The target is a DUF2017 domain-containing protein from Verrucomicrobiota.

Target sequence: MRQIEIRLDPALVESLLETINPILEKLESELASPAEFPDEDEILEDFWKSDLLNSQREEMAVIASLFDEDFMQSGRAMIEPQDMDKVIRACSAIRLKLRDTMLGPLSDKQLEEGDLEGLEWTDELQIGYAAYALFASLQELIVSQMSGPGTEEKDPDGLDWGPEDEDLEDER

Starting minibinder sequence: NIFLILYKILKEILDILNKAEYDEDFYVIFGNYRKYYYTDDDGNDYWALYRRDDDGEYTLIAIVHKNFVEKVLKFLKKLLQ

Predicted structure:
């Protein structure tokens, strides 16, 4: 399995990331999405939330490492195969936090489909959407690069492990 | 202008996406990952990324809107005139 390369203009990326730094800092102490523990056990709930936050911090550290000094000089970042899901999950955490804060006025359909005509763009809304679109676009880029060299899976016929309606709703 | 910055970044990403285009109608074995394509009832296209865990079950990692970059670029192009 091979690395995934990201090539972007480092000055443009740096400018955008500096603008949303307060959002990135919040993700060090807050879960991106409210978590409801399905059990009444408060001790298990505290442990469960702590594990979720530790995972989020790890994922955020991985995505931060992509935009290091080497990236700022070369415009290239390499994602190791073992890190791909962490980078994708970090993008999701940032997108969710932006939806809950700076992007509260926008519907999920507007965000997902890019149907943004007729909006009154305040400075905050512009910044929030630009960051949201960047990280959604990085997810599209990463997933588009995740392909084997001509390998096809033989399971699709009769397969029932595809996305379910429940899976689609977890982005809410 | 932040939208001009975004436009330039997304143009670079779109160029990469266009060069790396693969056959979209296949499931891909990529280490422990599976990439699944589908279209919802409204005609929106998605990639669902799953990871196969050590117990053989699949965990959903992300649902990614296909063509999101292109859609946003169309909007920004109109806005930035």
């Amino acid at each position: 399995m091979r690395q995934i390369e990201i090539r972007l203009d480092p000055a443009l990326v740096e400018s955008l990331l500096e603008t949303i730094n307060p959002i990135l800092e919040k993700l060090e102490s807050e879960l991106a999405s409210p978590a409801e523990f399905p059990d009444e056990d408060e001790i298990l709930e505290d442990f469960w939330k702590s594990d979720l936050l530790n995972s989020q911090r790890e994922e955020m550290a991985v995505i931060a490492s992509l935009f290091d000094e080497d990236f700022m000089q070369s415009g290239r970042a390499m994602i190791e195969p073992q890190d791909m899901d962490k980078v994708i999950r970090a993008c999701s955490a940032i997108r969710l936090k932006l939806r809950d804060t700076m992007l509260g006025p926008l519907s999920d359909k507007q965000l997902e489909e890019g149907d943004l005509e007729g909006l009154e763009w305040t400075d905050e809304l512009q910044i929030g959407y630009a960051a949201y679109a960047l990280f959604a676009s990085l997810q599209e880029l990463i997933v588009s690069q995740m392909s084997g060299p001509g390998t096809e899976e033989k399971d699709p016929d009769g397969l029932d492990w595809g996305p379910e309606d429940e899976d689609l709703e977890d982005e809410r | 202008n932040i939208f001009l910055i975004l436009y330039k970044i997304l143009k670079e990403i779109l160029d990469i996406l266009n060069k790396a285009e693969y056959d979209e109608d296949f499931y891909v074995i990529f280490g422990n990952y599976r990439k699944y394509y589908y279209t919802d009832d409204d005609g929106n296209d998605y990639w669902a990324l799953y990871r196969r865990d050590d117990d053989g079950e699949y965990t959903l990692i992300a649902i990614v809107h296909k063509n999101f970059v292109e859609k946003v670029l169309k909007f920004l192009k109109k806005l930035l005139q």

All structures and binding effects here are computed predictions that experiments would still have to confirm.

The first step is F30Y, and predicted affinity is higher. In the binder's first strand, Phe30 lies against the target's Met1 and Met146. Tyrosine keeps both, reaches Met84 and hydrogen-bonds to the backbone of target Arg2. A ring suited to methionines, now with a hydroxyl that finds a partner, probably explains the gain. Binder Tyr33 also gains a hydrogen bond to the backbone of target Pro81, though it leaves Met146. The swap is carried forward.

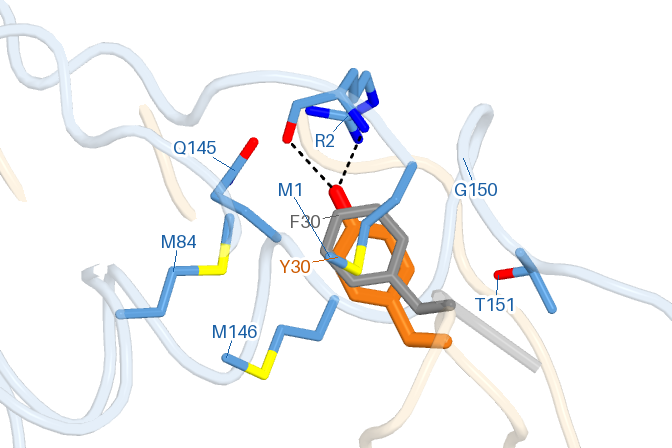
F30Y, with the old side chain in gray, the new one in orange and target residues, including Met1, Arg2, Met84 and Met146, in blue. Dashes in these pictures mark polar contacts in a single prediction; a bond that most other predictions lack is treated as absent in the text.

With F3Y/K8A/K78I, predicted affinity is much lower than for the best design so far. In the binder's first helix, Tyr3 hydrogen-bonds to target Trp121 but gives up phenylalanine's contacts with Gln126 and Tyr129, while Ala8 hardly reaches target Leu12. In the second helix, Ile78 cannot form the salt bridge that lysine makes with target Glu117. The binder also settles in a different position, and the loss cannot be assigned to any one swap.

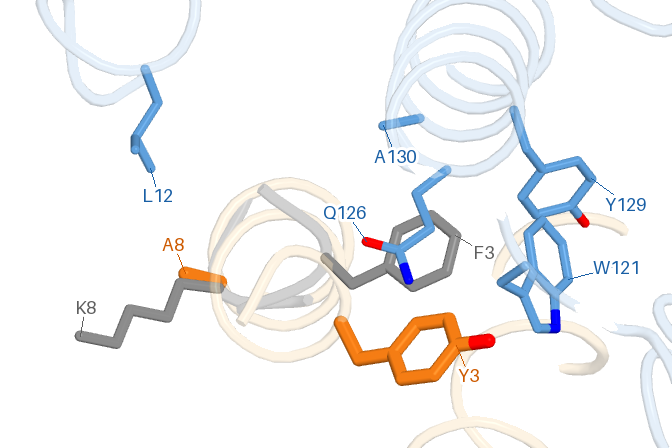
F3Y and K8A, with target Leu12, Trp121, Gln126 and Tyr129.

Next comes Y30E, which lowers predicted affinity. Glutamate only grazes the target's Arg2 and Ser147, losing tyrosine's contacts with Met1, Met84 and Met146 and its hydrogen bond to the Arg2 backbone. A charged side chain seems a poor substitute for a ring on this methionine-rich surface, even with an arginine nearby. Tyr30 stays.

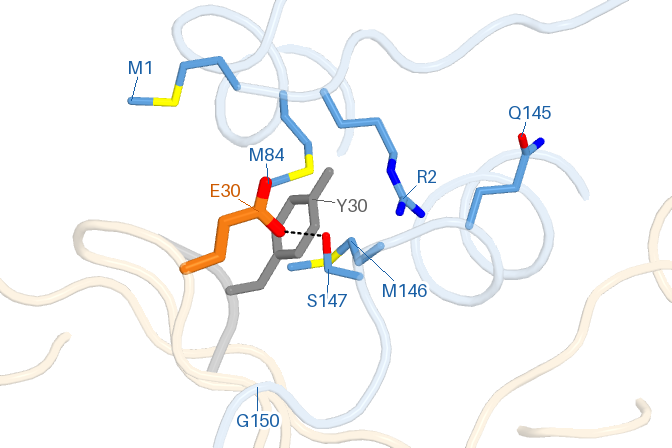
Y30E, with target Met1, Arg2, Met84 and Met146.

D23P/R51H/H65Y leaves predicted affinity about the same. In a binder loop, Pro23 trades a hydrogen bond to target Thr151 for contact with Ser147. His51, in the third strand, loses the salt bridge to target Asp85 but also removes a positive charge from beside Arg89, so the effects may offset each other. Tyr65 rests against target Glu112 as histidine does. The set is not kept.

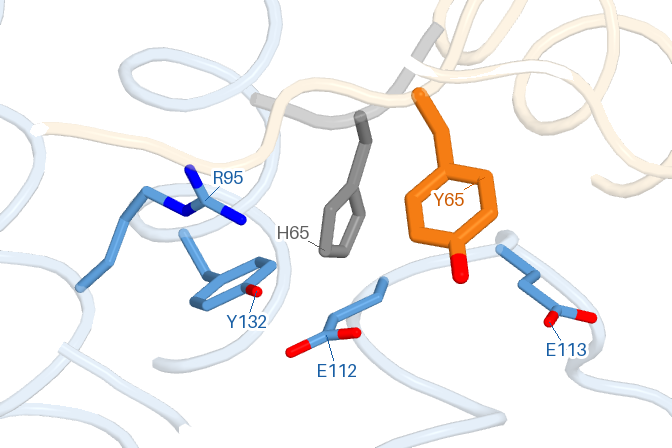
H65Y, with target Glu112, Glu113 and Tyr132.

For I16Q/Y33F/N67G, predicted affinity is higher. Gln16, in the binder's first helix, keeps the contact with target Leu141 and adds a hydrogen bond to the backbone of Arg7. In the second strand, Phe33 gives up hydrogen bonds to the backbones of target Pro81 and Asp85, but stays against Met84 and Asp85 and reaches Met1 and Met146. The loop residue Gly67 preserves a backbone hydrogen bond to target Glu140, which needs no side chain.

The new polar contact or the fuller cover of the methionines could be responsible, but no swap is tested alone. All three join Tyr30 in the best design so far.

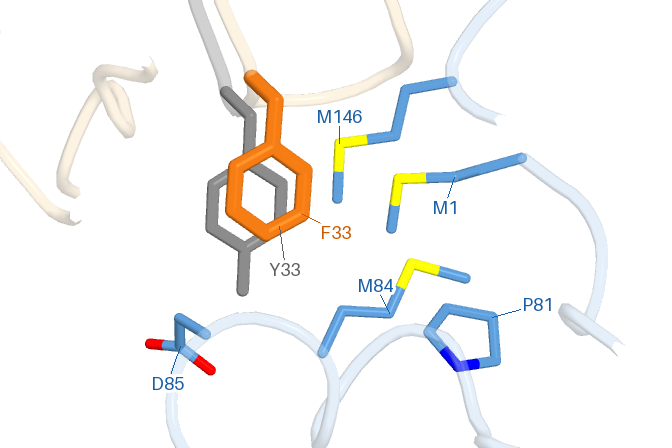
Y33F, with target Met1, Pro81, Met84, Asp85 and Met146.

Predicted affinity hardly moves with I9L/Y27I/Y58H. Leu9, in the binder's first helix, extends its contacts from target Leu12 and Val13 to Leu8 and Leu134. On the sheet, Ile27 moves from target Asp155 to Trp161, and His58 exchanges a hydrogen bond to Asp155 for contact with Leu159 and Trp161. The added nonpolar contact brings no net benefit, and the swaps are set aside.

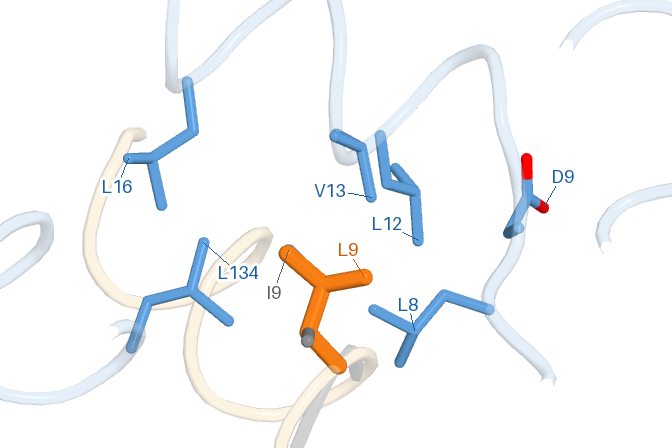
I9L, with target Leu8, Leu12, Val13 and Leu134.

The step F3M gives essentially unchanged predicted affinity. The binder's Phe3 spans target Trp121, Gln126, Tyr129 and Ala130, whereas methionine holds only Trp121 and Gln126. A flexible nonpolar chain apparently does enough here, which suggests that the ring's longer reach is dispensable. With nothing gained, Phe3 remains.

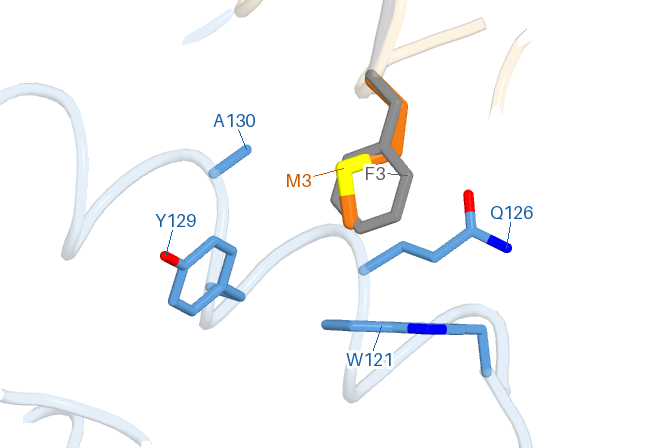
F3M, with target Trp121, Gln126, Tyr129 and Ala130.

K35F results in lower predicted affinity. From the binder's second strand, Lys35 lies along target Val143 and hydrogen-bonds to the backbones of Val143 and Met146, where a target helix ends. Phenylalanine touches both residues but has no side-chain donor. Helix ends expose carbonyl oxygens that suit a positively charged donor, so the lost bonds probably outweigh the ring's packing. Lysine is retained.

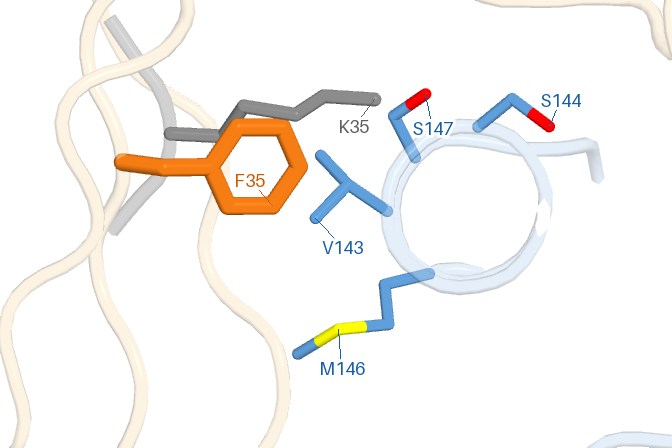
K35F, with target Val143, Ser144, Met146 and Ser147.

At the neighboring position, Y36I makes no real difference to predicted affinity. The binder's Tyr36 rests on Leu159 and Pro163 in a long target loop, and the smaller isoleucine keeps only Leu159. Binder Tyr58 picks up contact with Leu159 as well, which may compensate. The ring seems to add little, but the swap is not adopted.

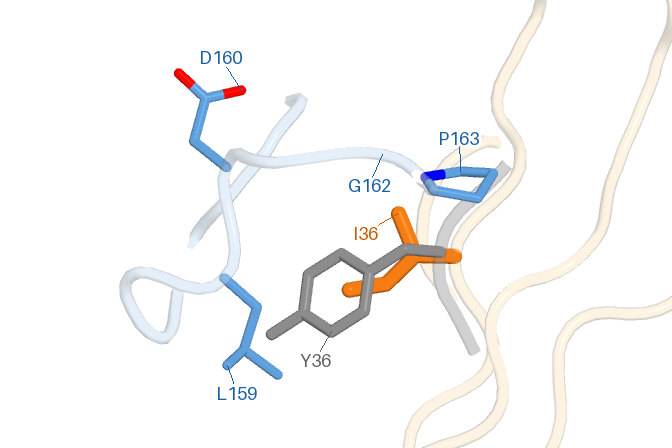
Y36I, with target Leu159 and Pro163.

Predicted affinity also holds steady with K8E. Lys8, in the binder's first helix, leans on target Leu12, which glutamate scarcely reaches. Since both the weakened contact and the reversed charge are tolerated, this position looks peripheral. That makes K8A a less likely cause of the earlier large drop, without clearing it. The design keeps Lys8.

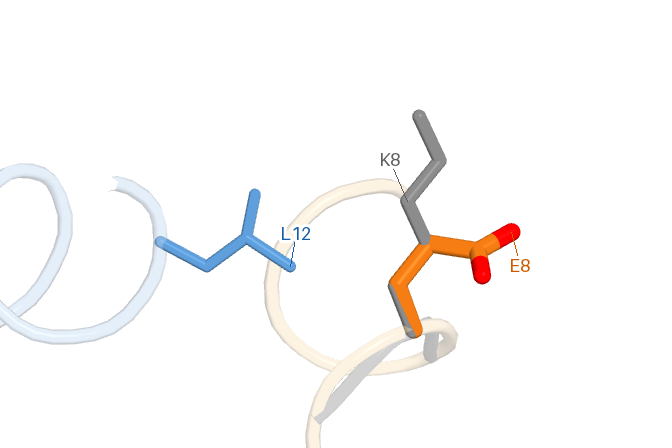
K8E, with target Leu12.

With K35R, predicted affinity is comparable to that of the best design so far. Arginine still lies along target Val143 and bonds to its backbone, while the hydrogen bond to the Met146 backbone moves to Ser144. Taken with K35F, this suggests that binder position 35 needs a long, positive donor, with some freedom in which carbonyls it reaches. Lys35 stays.

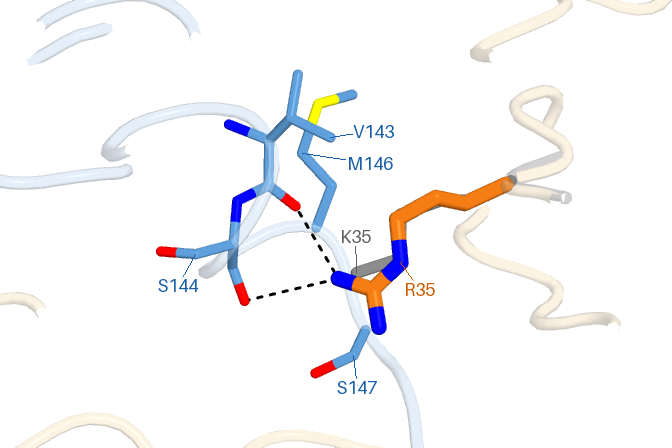
K35R, with target Val143, Ser144 and Met146.

E12D/D23E/Y27M produces no appreciable change in predicted affinity. In the binder's first helix, the shorter Asp12 loses contact with target Leu8 and a hydrogen bond to the backbone of Asp9, but may also ease repulsion from Asp9's negative charge. Position 23 goes from marginal contact with target Thr151 to nothing lasting, and Met27 sits against target Asp155 as tyrosine does. None is carried forward.

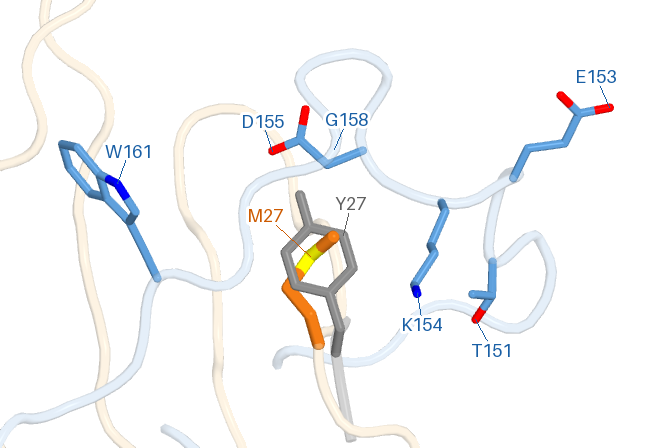
Y27M, with target Thr151, Asp155 and Trp161.

After L49V, predicted affinity is about level. Valine, in the binder's third strand, keeps leucine's contact with target Met146 and adds Val143, while binder Phe33 loses touch with target Met1. Either aliphatic side chain seems adequate for this nonpolar spot, and Leu49 is left in place.

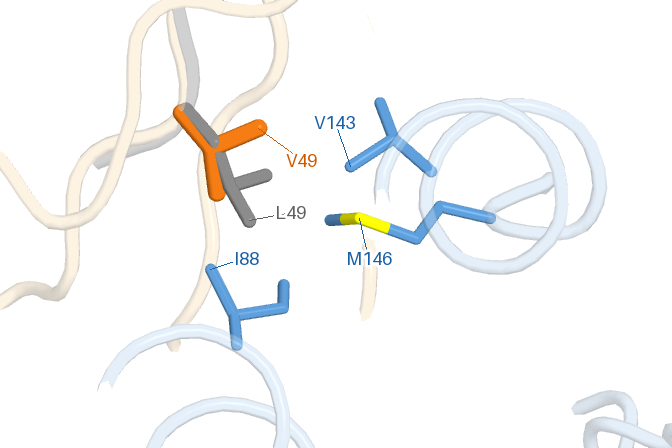
L49V, with target Ile88, Val143 and Met146.

The step L6Y/D25N/V64I brings lower predicted affinity. Tyr6, in the binder's first helix, keeps contact with target Ala130, Ala133 and Leu134 and adds hydrogen bonds to the backbones of the latter two. Asn25 removes a negative charge near target Glu152, and Ile64, in the fourth strand, adds target Val143 to Gln139 and Glu140.

These local changes look favorable and do not explain the drop. The larger ring may crowd the helix, since binder Ile2 and Ile5 lose target Ala130 and Leu16, respectively, but Tyr6 is not tested alone. The set is dropped.

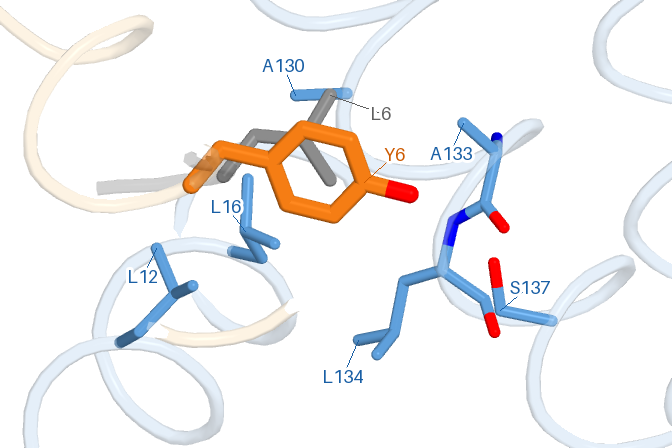
L6Y, with target Leu16, Ala130, Ala133 and Leu134.

Predicted affinity is far lower with K8W/K35D/F68Y. Binder Trp8 only brushes target Leu12. Asp35 loses all of lysine's contacts, as might be expected of a short, negative side chain facing carbonyl oxygens. In the binder's second helix, Tyr68 stays against target Ala133 and Ala136 but loses Tyr132 and the backbone hydrogen bond to Glu140. The binder is displaced as well. Asp35 is a plausible contributor given K35F, though the other swaps may share the blame.

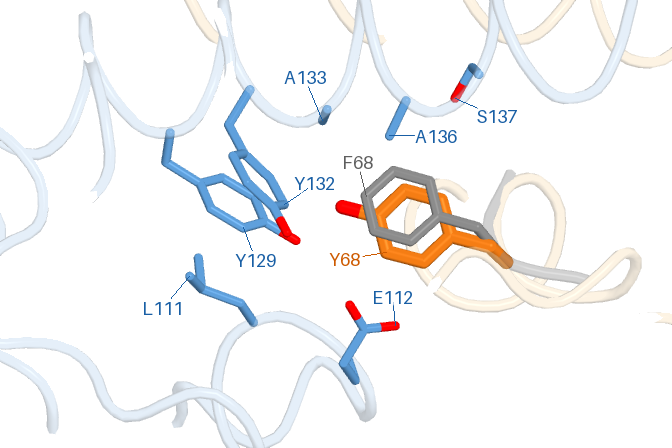
F68Y, with target Tyr132, Ala133 and Ala136.

R34I has little effect on predicted affinity. Arg34, in the binder's second strand, forms a salt bridge with target Asp155, whereas isoleucine finds no lasting partner. Binder Tyr58 loses its hydrogen bond to Asp155 too. These polar links to an acidic target loop appear to contribute little, perhaps because water competes well for them. The design retains Arg34.

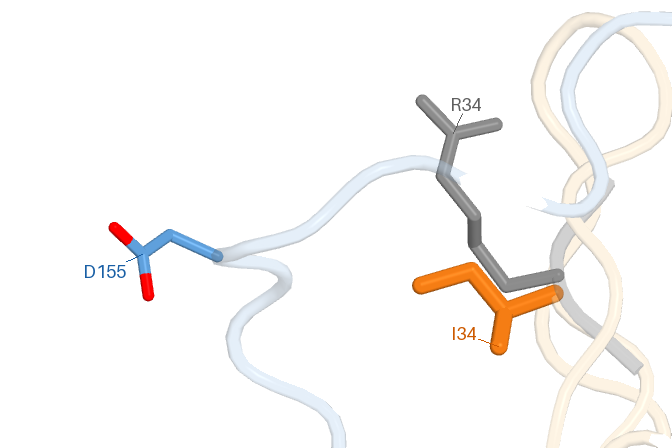
R34I, with target Asp155.

For T59H/I63L/F68R, predicted affinity is much lower, and the binder docks differently. In its fourth strand, position 59 goes from grazing target Arg89 to grazing Asp9, while Leu63 leaves target Leu168 and Glu171 and makes a backbone hydrogen bond to Ser137. Arg68 abandons target Tyr132, Ala133 and Ala136 and hardly meets Glu140. A charge probably fits that nonpolar patch poorly, although the combined step cannot establish this.

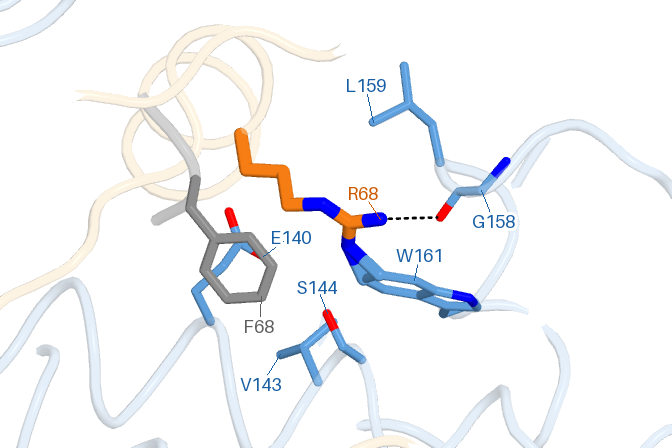
F68R, with the old binder laid onto the new pose and target Glu140, Val143, Ser144 and Trp161 drawn.

Y36F/F68Y/K71S leaves predicted affinity far lower. Before the swaps, binder Tyr36 meets target Leu159 and Pro163, Phe68 sits on the target helix around Ala133, and Lys71 just reaches target Glu113. Afterward the binder cannot be placed reliably, so its new contacts are unknown. Position 36 tolerates isoleucine and Lys71 contributes little contact, so suspicion falls on the added hydroxyl at 68, without proof.

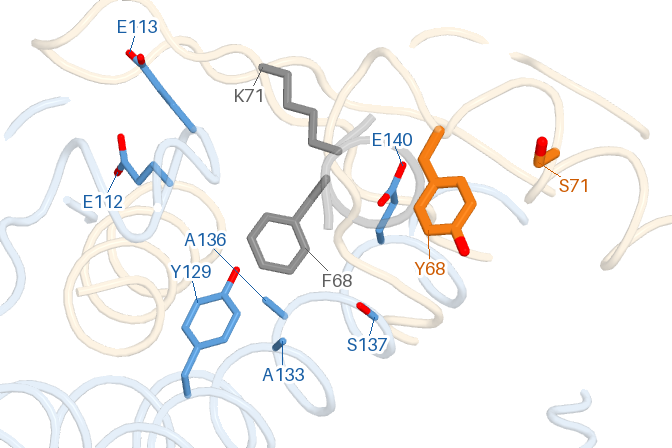
F68Y and K71S, with the variant laid onto the earlier design's pose and target Glu113, Ala133, Ala136 and Glu140 drawn.

The best design overall carries I16Q/F30Y/Y33F/N67G. Its predicted affinity is much higher than that of the starting design, and its interface is modelled with confidence.

Final sequence: NIFLILYKILKEILDQLNKAEYDEDFYVIYGNFRKYYYTDDDGNDYWALYRRDDDGEYTLIAIVHKGFVEKVLKFLKKLLQ

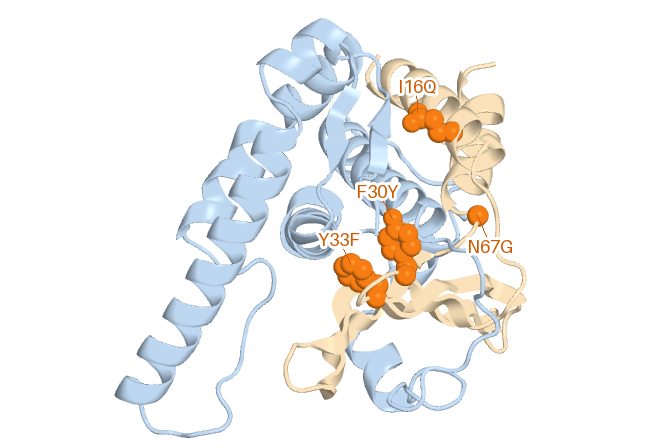
The final complex, with the target in pale blue, the binder in pale orange and side chains that differ from the start as orange spheres.

The predictions favor aromatic rings over the target's Met1, Met84 and Met146. The clearest case is binder Tyr30, which also bonds to the Arg2 backbone and does better than phenylalanine or glutamate. Phe33, Gln16 and Gly67 are supported only as a group. At binder position 35, they favor lysine or arginine to donate hydrogen bonds to the target backbone around Val143.

The binder's helices present nonpolar side chains, including Phe3, Leu6, Ile9 and Phe68, to the target's helical surface, while the backbone at binder positions 67 to 69 bonds to target Glu140. Phe68 is worth preserving, since every step that replaces it has much lower predicted affinity, though always alongside other swaps. Binder positions 8, 34, 36 and 49 accept the single swaps tried without gain, as does position 3 with methionine.

The predictions argue against an acid at binder position 30 and against losing the donor at 35. More tentatively, they discourage tyrosine at 3 or 6 and tyrosine or arginine at 68.